The surface of the target that this binder covers is built mostly from loops. It is greasy and rich in proline and leucine, bordered by the ends of helices, with a few charged side chains at its margin. The target is a PIN-domain ribonuclease of the VapC toxin family from Synechococcus sp. HK01-R; such proteins are the toxin halves of bacterial toxin–antitoxin pairs. The binder is a nanobody, a single antibody domain that makes contact largely through three loops, CDR1 to CDR3. All structures and outcomes here were computed, not measured: each effect came from comparing the interface scores that a structure prediction model gave to two designs. Residues are numbered sequentially along each chain.

Target sequence: MCPAPDGLLGVTPLAIGDLILVEVMQGFRHDRDGATARHLFRSLPLLPMLDGSNAWKAADNYRQLRRRGITVRKTIDGIIATACIEANLPLLFSDRDFQPYVEHLGLVAA

Starting nanobody: EVQLVESGGGLVQAGGSLRLSCVASGISLSYNNLAWYRQPPGNERDWVATINGQFASYADSVKGRFTVSRDNAKNTLYLQMNSLEPEDTATYYCWDFNNRIWGQGTLVTVSS

In silico complex, binder last:
């Protein structure tokens, strides 16, 4: 039996990664279609996802998956996954392309 | 034991300043994504500021008045609060995104 920490367990704030913001916002065709998302994201902490350390690690993670026969289709997915792995942050996703990072490289799905 | 402990809260008159501290034990704050939140009486906890490396960001309501910083040698996160307004009255919490841990909070009361 492992008791949970006191009142901190059920309160986890959301944040958005900067690269995730780009991916979501670039998908809107018209400015008015993205206005609600823009308001929501401006109210969230914004976390940078690429830095010098994460860049090296993202390249290494790509090579590890390739050695397992897994082709990473988009470099940006590898950067996003690597940033979450290194920061010990769960990632909320529906894209199956993140699954190899969960299975092999320690990404935690939210 | 892993803990974040806030201090520096108190009663201050509008227009005044306070500096809050959040000292970590059992973990290192270096290179972590760190934030300050506040919970006004009877309201939900609101984001105030975030620091990651050299990058800091702020909620619109505190921009220009509050400054977040970190002293890695002291394993401490700071929030400098200037030009305080009664609307800044809240319990202030530090949060470490990487370790997913909250501090216990420090109360700031700004009187008119």
């Amino acid at each position: 039996m492992c008791p949970a920490p006191d009142g901190l367990l059920g309160v986890t704030p959301l944040a958005i990664g900067d690269l995730i913001l780009v991916e979501v916002m670039q998908g809107f065709r018209h400015d008015r279609d993205g206005a609600t998302a823009r308001h929501l994201f401006r109210s969230l902490p914004l976390l940078p996802m690429l830095d010098g350390s994460n860049a090296w690690k993202a390249a290494d993670n790509y090579r590890q998956l390739r050695r397992r026969g897994i082709t990473v289709r988009k470099t940006i997915d590898g950067i996003i996954a690597t940033a979450c792995i290194e920061a010990n942050l769960p990632l909320l996703f529906s894209d199956r392309d993140f699954q190899p990072y969960v299975e092999h490289l320690g990404l935690v799905a939210a | 034991e892993v803990q974040l402990v806030e201090s520096g809260g108190g009663l201050v008159q509008a227009g005044g300043s306070l500096r809050l501290s959040c000292v970590a034990s059992g973990i290192s704050l270096s290179y972590n994504n760190l934030a300050w939140y506040r919970q006004p009486p009877g309201n939900e906890r609101d984001w105030v500021a975030t620091i990651n490396g050299q990058f800091a960001s702020y909620a619109d309501s505190v921009k220009g008045r509050f400054t977040v910083s970190r002293d890695n040698a002291k394993n401490t996160l700071y929030l400098q609060m200037n030009s305080l307004e009664p609307e800044d009255t809240a319990t202030y919490y530090c949060w470490d995104f990487n370790n997913r841990i909250w501090g216990q909070g420090t109360l700031v009361t700004v009187s008119s």

In the starting model, CDR3 did much of the work. Binder W95 lay against target T12 and P13, and F97 sat among A15, P45, L47 and L89. N98 contacted A87 and hydrogen-bonded to its backbone through the side chain, while its own backbone bonded to N88. The R100 side chain bonded to the backbone of N88. CDR2 residues N52 and F55 rested on P48, N33 of CDR1 touched L47, and the framework residues Y37, W47 and W102 filled in around P13, L44 and P45.

The first design combined T50I in CDR2 with R100H in CDR3. T50 made only glancing contact with target P45 and L47, whereas R100 held the backbone of N88 and lay against P90. T50I with R100H, applied to this binder, was predicted to yield a looser binder of the target. The running best therefore remained the starting nanobody. The model gave no reliable placement for either new side chain, so the contacts do not explain the result; histidine is shorter than arginine and may have reached N88 less well.

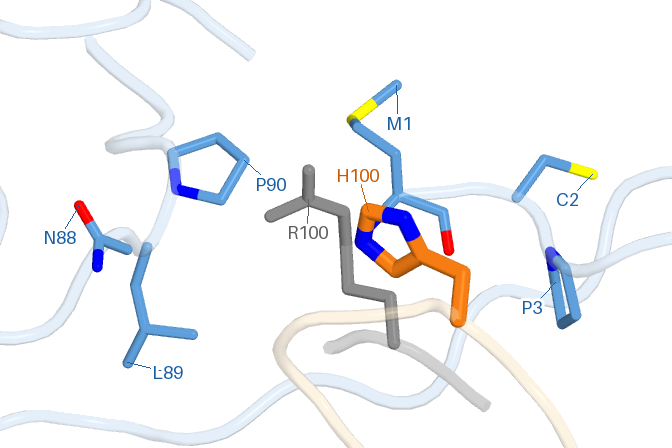
Close-up of R100H near target N88, L89 and P90, with the old side chain in gray, the new one in orange and the target's residues in blue. In every panel, a dashed line is a polar contact in that particular model; the description keeps to bonds found in a majority of the models.

The next design, again built on the starting nanobody, carried S57N at the end of CDR2 and R100K in CDR3. S57 had only grazed target L46; R100 made the N88 and P90 contacts already described. The S57N, R100K variant was predicted to engage the target more strongly than the running best did, and both substitutions were carried forward. N57 now packed against L46 and its side chain hydrogen-bonded to that residue's backbone. K100 kept the bond to the N88 backbone but not the contact with P90, and the backbone bond from N98 to N88 disappeared. The amide of asparagine probably helped by giving L46 a polar partner, though the two changes were not separated.

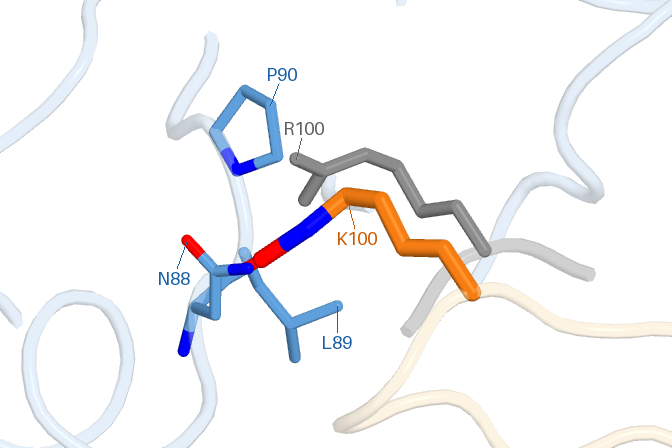
Close-up of R100K beside target N88, L89 and P90.

F55W and N98P came next, in CDR2 and CDR3. F55 lay on target L46 and P48, and N98 on A87. Relative to the running best, F55W with N98P was expected to make the binder a much poorer binder of the target, and neither was kept. No trustworthy pose emerged, so no new contacts can be described. Proline stiffens the backbone and lacks asparagine's polar side chain, which may have disturbed CDR3, but the bulkier tryptophan could equally have contributed.

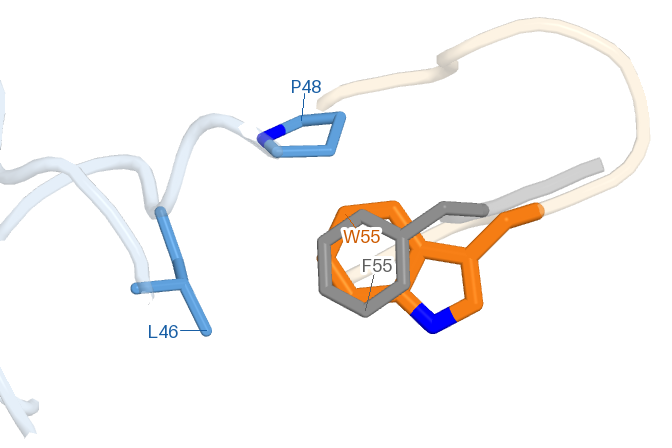
Close-up of F55W with target L46 and P48.

Three substitutions followed together: N52K and F55Y in CDR2, and K100R, which restored the original residue in CDR3. N52 rested on target P48, F55 on L46 and P48, and K100 was bonded to the backbone of N88. Here is the computed call for N52K, F55Y and K100R: binding was up, and by a wide margin. All three were carried forward. K52 stayed on P48 and added a salt bridge to D51. Y55 kept P48 but gave up L46, R100 made the same backbone bond as the lysine had, and the unchanged T50 now packed on P45. The new pairing of opposite charges is a plausible source of the gain, although the design did not isolate it.

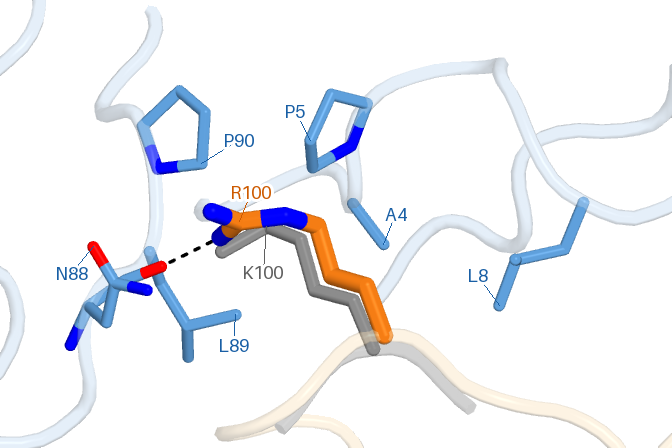
Close-up of K100R near target N88, L89 and P90.

The next design paired Y55F with R100G. Y55 sat on target P48, and R100 held the N88 backbone. Carrying Y55F and R100G, the binder was, in relation to the running best, predicted to be impaired in binding, and both were dropped. The nanobody adopted a different pose, in which F55 lay against target S53 and G100 came only marginally near T12. Glycine has no side chain with which to hold N88, and this may have helped to release the original arrangement.

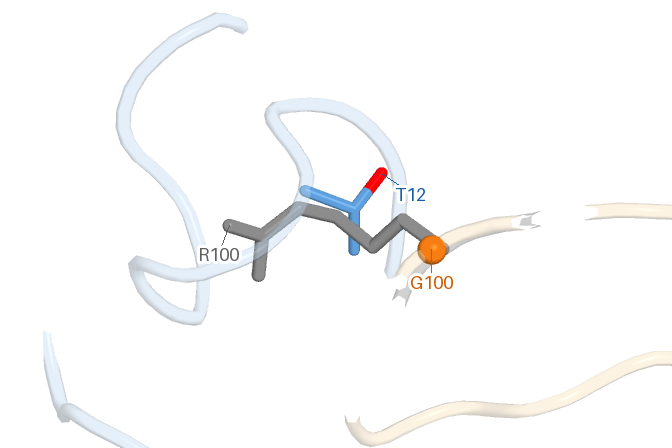
Close-up of R100G near target T12, with the old binder laid onto the new pose.

N98F and R100Y then placed two aromatic residues in CDR3. N98 packed on target A87 and bonded through its backbone to N88, whose own backbone was held by the R100 side chain. N98F with R100Y, applied to this binder, was predicted to yield a far looser binder of the target. The running best was unchanged. The variant could not be placed with confidence, so its contacts are unknown; the likeliest inference is that two bulky rings fitted poorly where smaller or more flexible polar side chains had been.

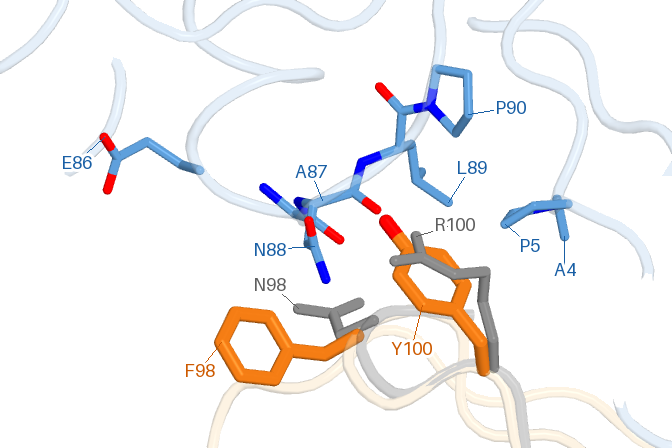
Close-up of N98F and R100Y around target E86, A87, N88 and P90, with the variant laid onto the earlier design's pose.

Y55H in CDR2 was next tried with F97V in CDR3. Y55 rested on target P48, while F97 filled the space between A15, P45, L47 and L89. The Y55H, F97V variant was predicted to engage the target much less strongly than the running best did, and it was set aside. H55 still touched P48, but V97 reached only L89. Contacts also vanished from Y37 to P13, W47 to S43 and T50 to P45. Valine is much smaller than phenylalanine and probably left part of this greasy site unfilled.

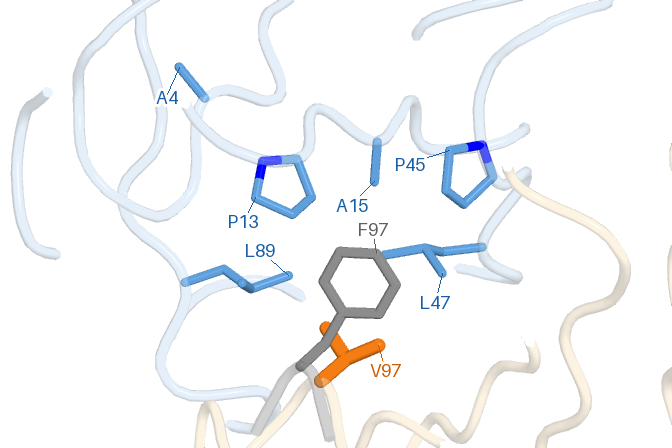
Close-up of F97V with target A15, P45, L47 and L89.

Another three-part design joined K52R, N57W and R100V. K52 packed on target P48 and paired with D51, N57 packed on L46, and R100 bonded to the N88 backbone. Relative to the running best, K52R, N57W and R100V were expected to make the nanobody a much poorer binder of the target; none was retained. No dependable pose was found. Arginine keeps the positive charge at position 52, so suspicion falls more naturally on valine, whose side chain cannot hydrogen-bond to N88, or on the much larger tryptophan.

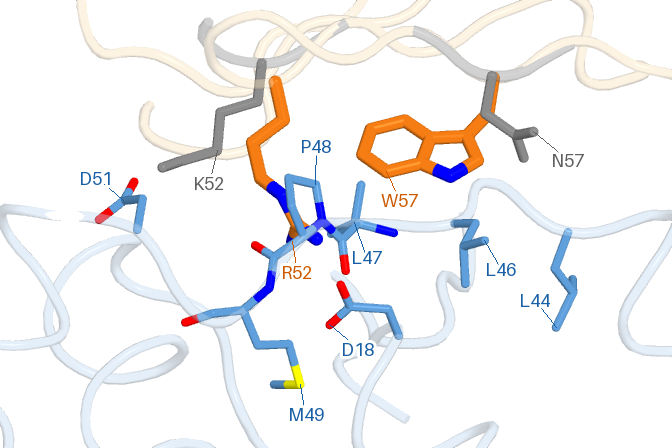
Close-up of K52R and N57W near target L46, P48 and D51, with the variant laid onto the earlier design's pose.

Y55K, W95T and R100K were then combined. Y55 lay on target P48, W95 on P13, and R100 held the backbone of N88. The computed call for Y55K, W95T and R100K was that binding was sharply down, and the running best stood. Again the model offered no pose firm enough to read. Lysine at position 100 had kept the N88 bond in an earlier design, so the loss of the broad tryptophan from P13 is a likelier cause, though Y55K cannot be excluded.

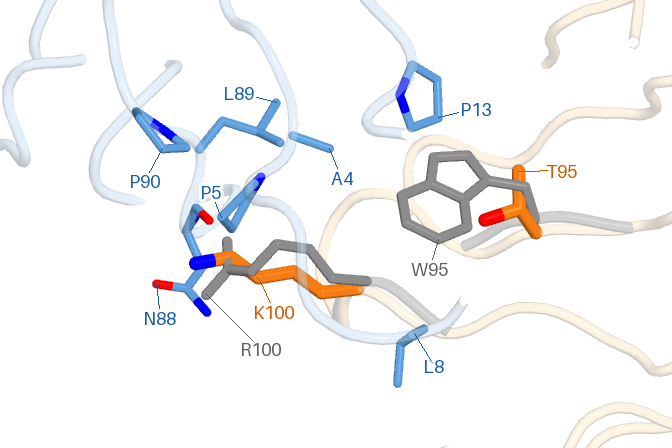
Close-up of W95T and R100K near target P13, N88 and P90, with the variant laid onto the earlier design's pose.

Two neighboring CDR3 aromatics were altered in the next design, W95S and F97W. W95 packed on target P13, and F97 on A15, P45, L47 and L89. Carrying W95S and F97W, the binder was, in relation to the running best, predicted to be severely impaired in binding, and neither was kept. W97 held all of F97's contacts, added A87, and gained a backbone bond to N88. The N98 side chain bonded to the backbone of E86 but left A87, and R100 packed on N88 instead of bonding to its backbone. S95 touched nothing steadily, and Y37 lost P13. The small serine probably could not replace tryptophan's contact with P13, and the extra contacts elsewhere did not make up for it.

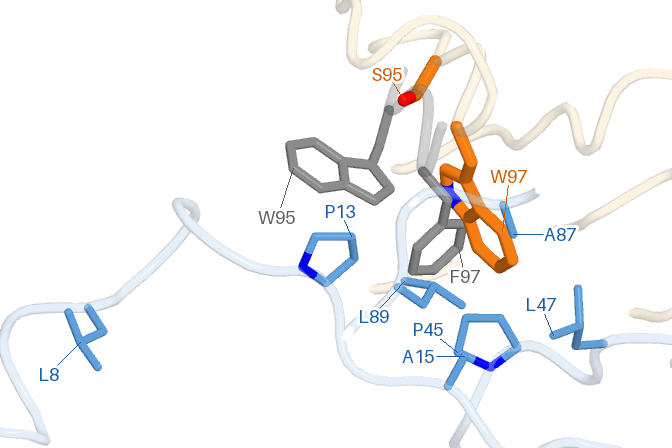
Close-up of W95S and F97W near target P13, A15, P45, L47, A87 and L89.

Y55I was next paired with R100K. Y55 packed on target P48, and R100 bonded to the N88 backbone. Y55I with R100K, applied to this binder, was predicted to yield a binder of the target about equivalent to the running best, which was left as it was. I55 remained on P48 and K100 kept its bond. T50 gained a side-chain bond to the backbone of L46 and a contact with L47, while W47 lost S43. The likely reason for the level result is that both replacements preserved the main contact of the residue they displaced.

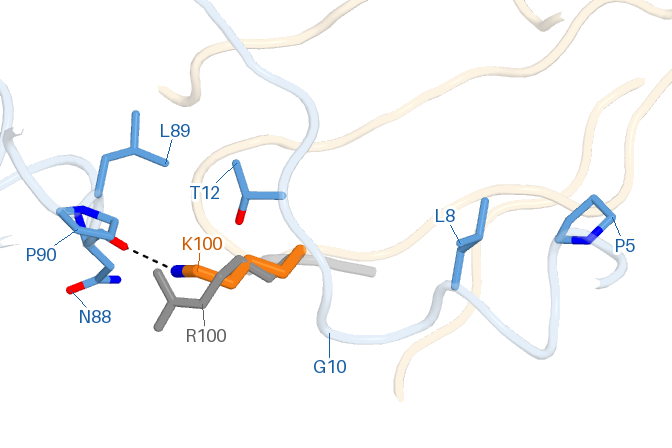
Close-up of R100K near target N88, L89 and P90.

N33Y in CDR1 and T50L in CDR2 followed. N33 touched target L47, and T50 packed on P45. The N33Y, T50L variant was predicted to engage the target more strongly than the running best did, and both were carried forward. Y33 packed on L47, P48, A87 and L89, and its side chain bonded to the backbone of P48. L50 covered P45 and L47, while F97 gave up L47. Larger, greasier side chains suit this patch, which may account for the gain, though the share due to each is unknown.

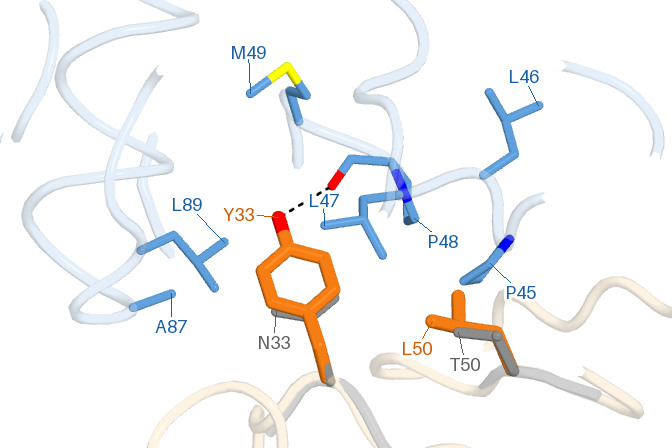
Close-up of N33Y and T50L with target P45, L47, P48, A87 and L89.

On this new background came Y33W, Y55F and N98T. Y33 made the contacts just described, Y55 lay on target P48, and N98 on A87. Relative to the running best, Y33W, Y55F and N98T were expected to make the nanobody a much poorer binder of the target, and all three were rejected. W33 retained L47 and P48 but lost A87, L89 and the hydrogen bond. F55 stayed on P48, T98 bonded to N88 through its backbone but no longer packed on A87, and K52 lost P48. A larger ring at position 33 evidently did not preserve tyrosine's contacts, which may explain part of the drop.

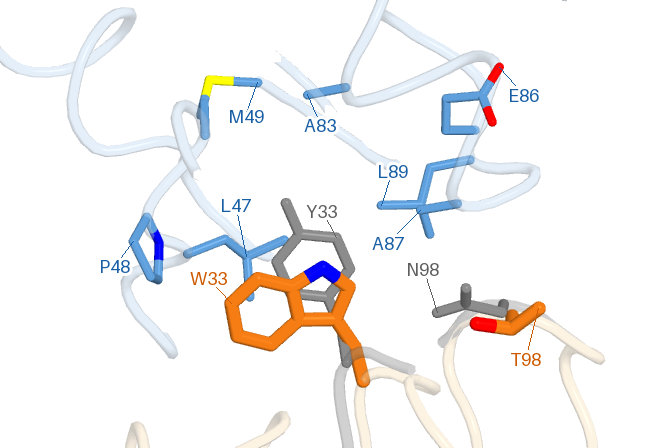
Close-up of Y33W and N98T near target L47, P48, A87 and L89.

Y33M and N98T were then tested together, replacing the same Y33 and N98 contacts. The computed call for Y33M and N98T was that binding was down, again by a large margin, and the running best held. M33 packed only on target L47, and T98 made slight contact with A87 and N88. Y55 gained a side-chain bond to the backbone of L46, but L50 lost L47 and K52 lost P48. Methionine has neither tyrosine's ring nor its hydroxyl, a plausible cause, although N98T was present here as well.

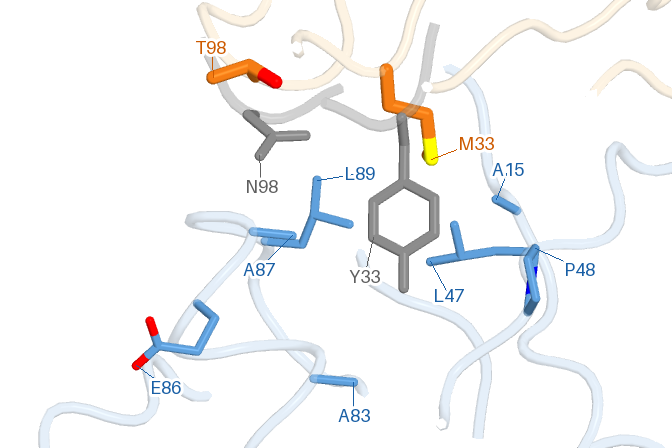
Close-up of Y33M and N98T near target L47, P48, A87 and L89.

The next design changed two adjacent CDR2 residues, Q54D and Y55F. Q54 had no steady contact with the target, and Y55 packed on P48. Carrying Q54D and Y55F, the binder was, in relation to the running best, predicted to be essentially unchanged in binding, and neither was adopted. D54 was likewise without a steady contact, and F55 stayed on P48. Tyrosine's hydroxyl had no recorded bond to the target in the running best, so its removal probably cost little.

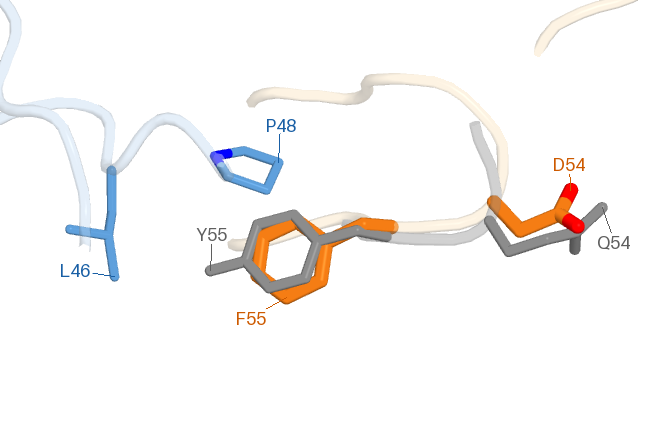
Close-up of Q54D and Y55F near target L46 and P48.

Y33F was combined with Y55W. Y33 packed on target L47, P48, A87 and L89 and bonded to the P48 backbone, while Y55 rested on P48. Y33F with Y55W, applied to this binder, was predicted to yield a looser binder of the target, and the running best was kept. F33 preserved all four packing contacts but not the hydrogen bond, and W55 added L46 to P48. The missing hydroxyl at position 33 is the simplest explanation, with some doubt because W55 came with it.

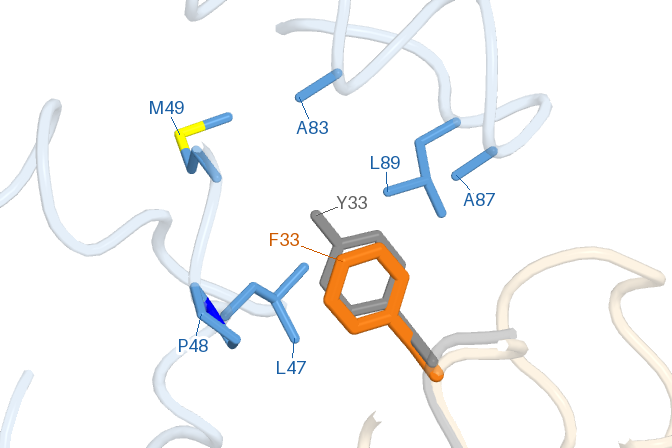
Close-up of Y33F near target L47, P48, A87 and L89.

Finally, L50W in CDR2 was joined to W95T in CDR3. L50 packed on target P45 and L47, and W95 on P13. The L50W, W95T variant was predicted to engage the target far less strongly than the running best did, and it was not carried forward. The pose shifted. W50 spread over P45, L46, L47 and P48 and bonded through its side chain to the L46 backbone; Y33 bonded to target N54, and N98 bonded to the E86 backbone through its side chain and to N88 through its backbone. Against this, T95 had no steady contact, Y37 lost P13, Y33 lost L89 and F97 lost A15. Losing the large aromatic residue from P13 probably outweighed the new contacts.

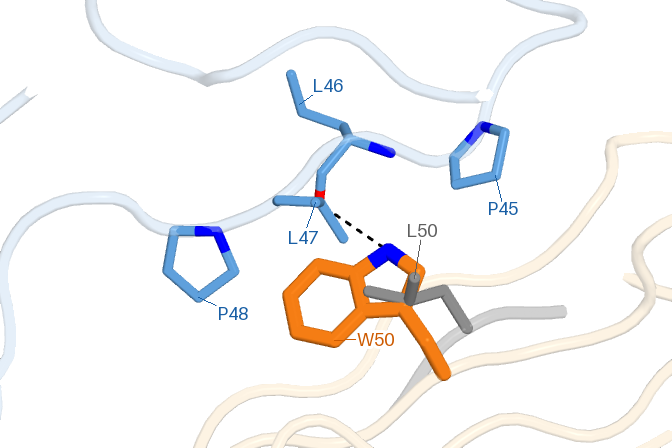
Close-up of L50W with target P45, L46, L47 and P48.

The overall best was thus the design that introduced N33Y and T50L on top of N52K, F55Y and S57N, with the original arginine at position 100. It was predicted to bind far better than the starting nanobody.

Final nanobody: EVQLVESGGGLVQAGGSLRLSCVASGISLSYNYLAWYRQPPGNERDWVALIKGQYANYADSVKGRFTVSRDNAKNTLYLQMNSLEPEDTATYYCWDFNNRIWGQGTLVTVSS

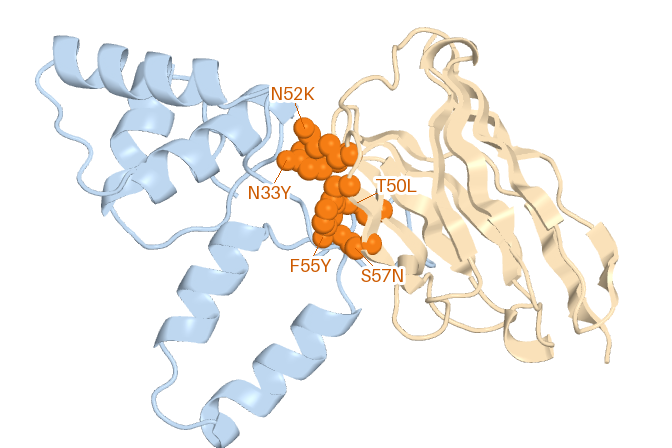
The whole final complex, with the target in pale blue, the binder in pale orange and the side chains that differ from the start shown as orange spheres.

Because every design changed at least two residues, these lessons describe what the predictions favor, not proven effects of single residues. The target's greasy loops favor aromatic side chains at binder positions 95 and 97. W95 covered P13, and every design with serine or threonine there fell far behind; F97 filled the site around A15, P45 and L89, and neither the smaller valine nor the larger tryptophan appeared in a successful design. Position 33 favors tyrosine, which combines a ring for L47, P48, A87 and L89 with a hydrogen bond to the P48 backbone; tryptophan, methionine and phenylalanine each lost some of this. At position 50, leucine suited P45 and L47, while isoleucine and tryptophan appeared only in weaker designs.

The polar rim favors lysine at position 52, facing D51, and asparagine at position 57, bonded to the L46 backbone. Position 100 needs a long side chain that can hydrogen-bond to the N88 backbone: arginine and lysine both did so, whereas histidine, glycine, tyrosine and valine came only with losses. N98, against A87, is best left alone, since proline, phenylalanine and threonine all accompanied large drops. Position 55 is more forgiving: tyrosine, phenylalanine and isoleucine could all rest on P48 without a predicted penalty in at least one design, but tryptophan, histidine and lysine had no such support. Above all, the predictions warn against trading the contact with P13 for extra contacts elsewhere.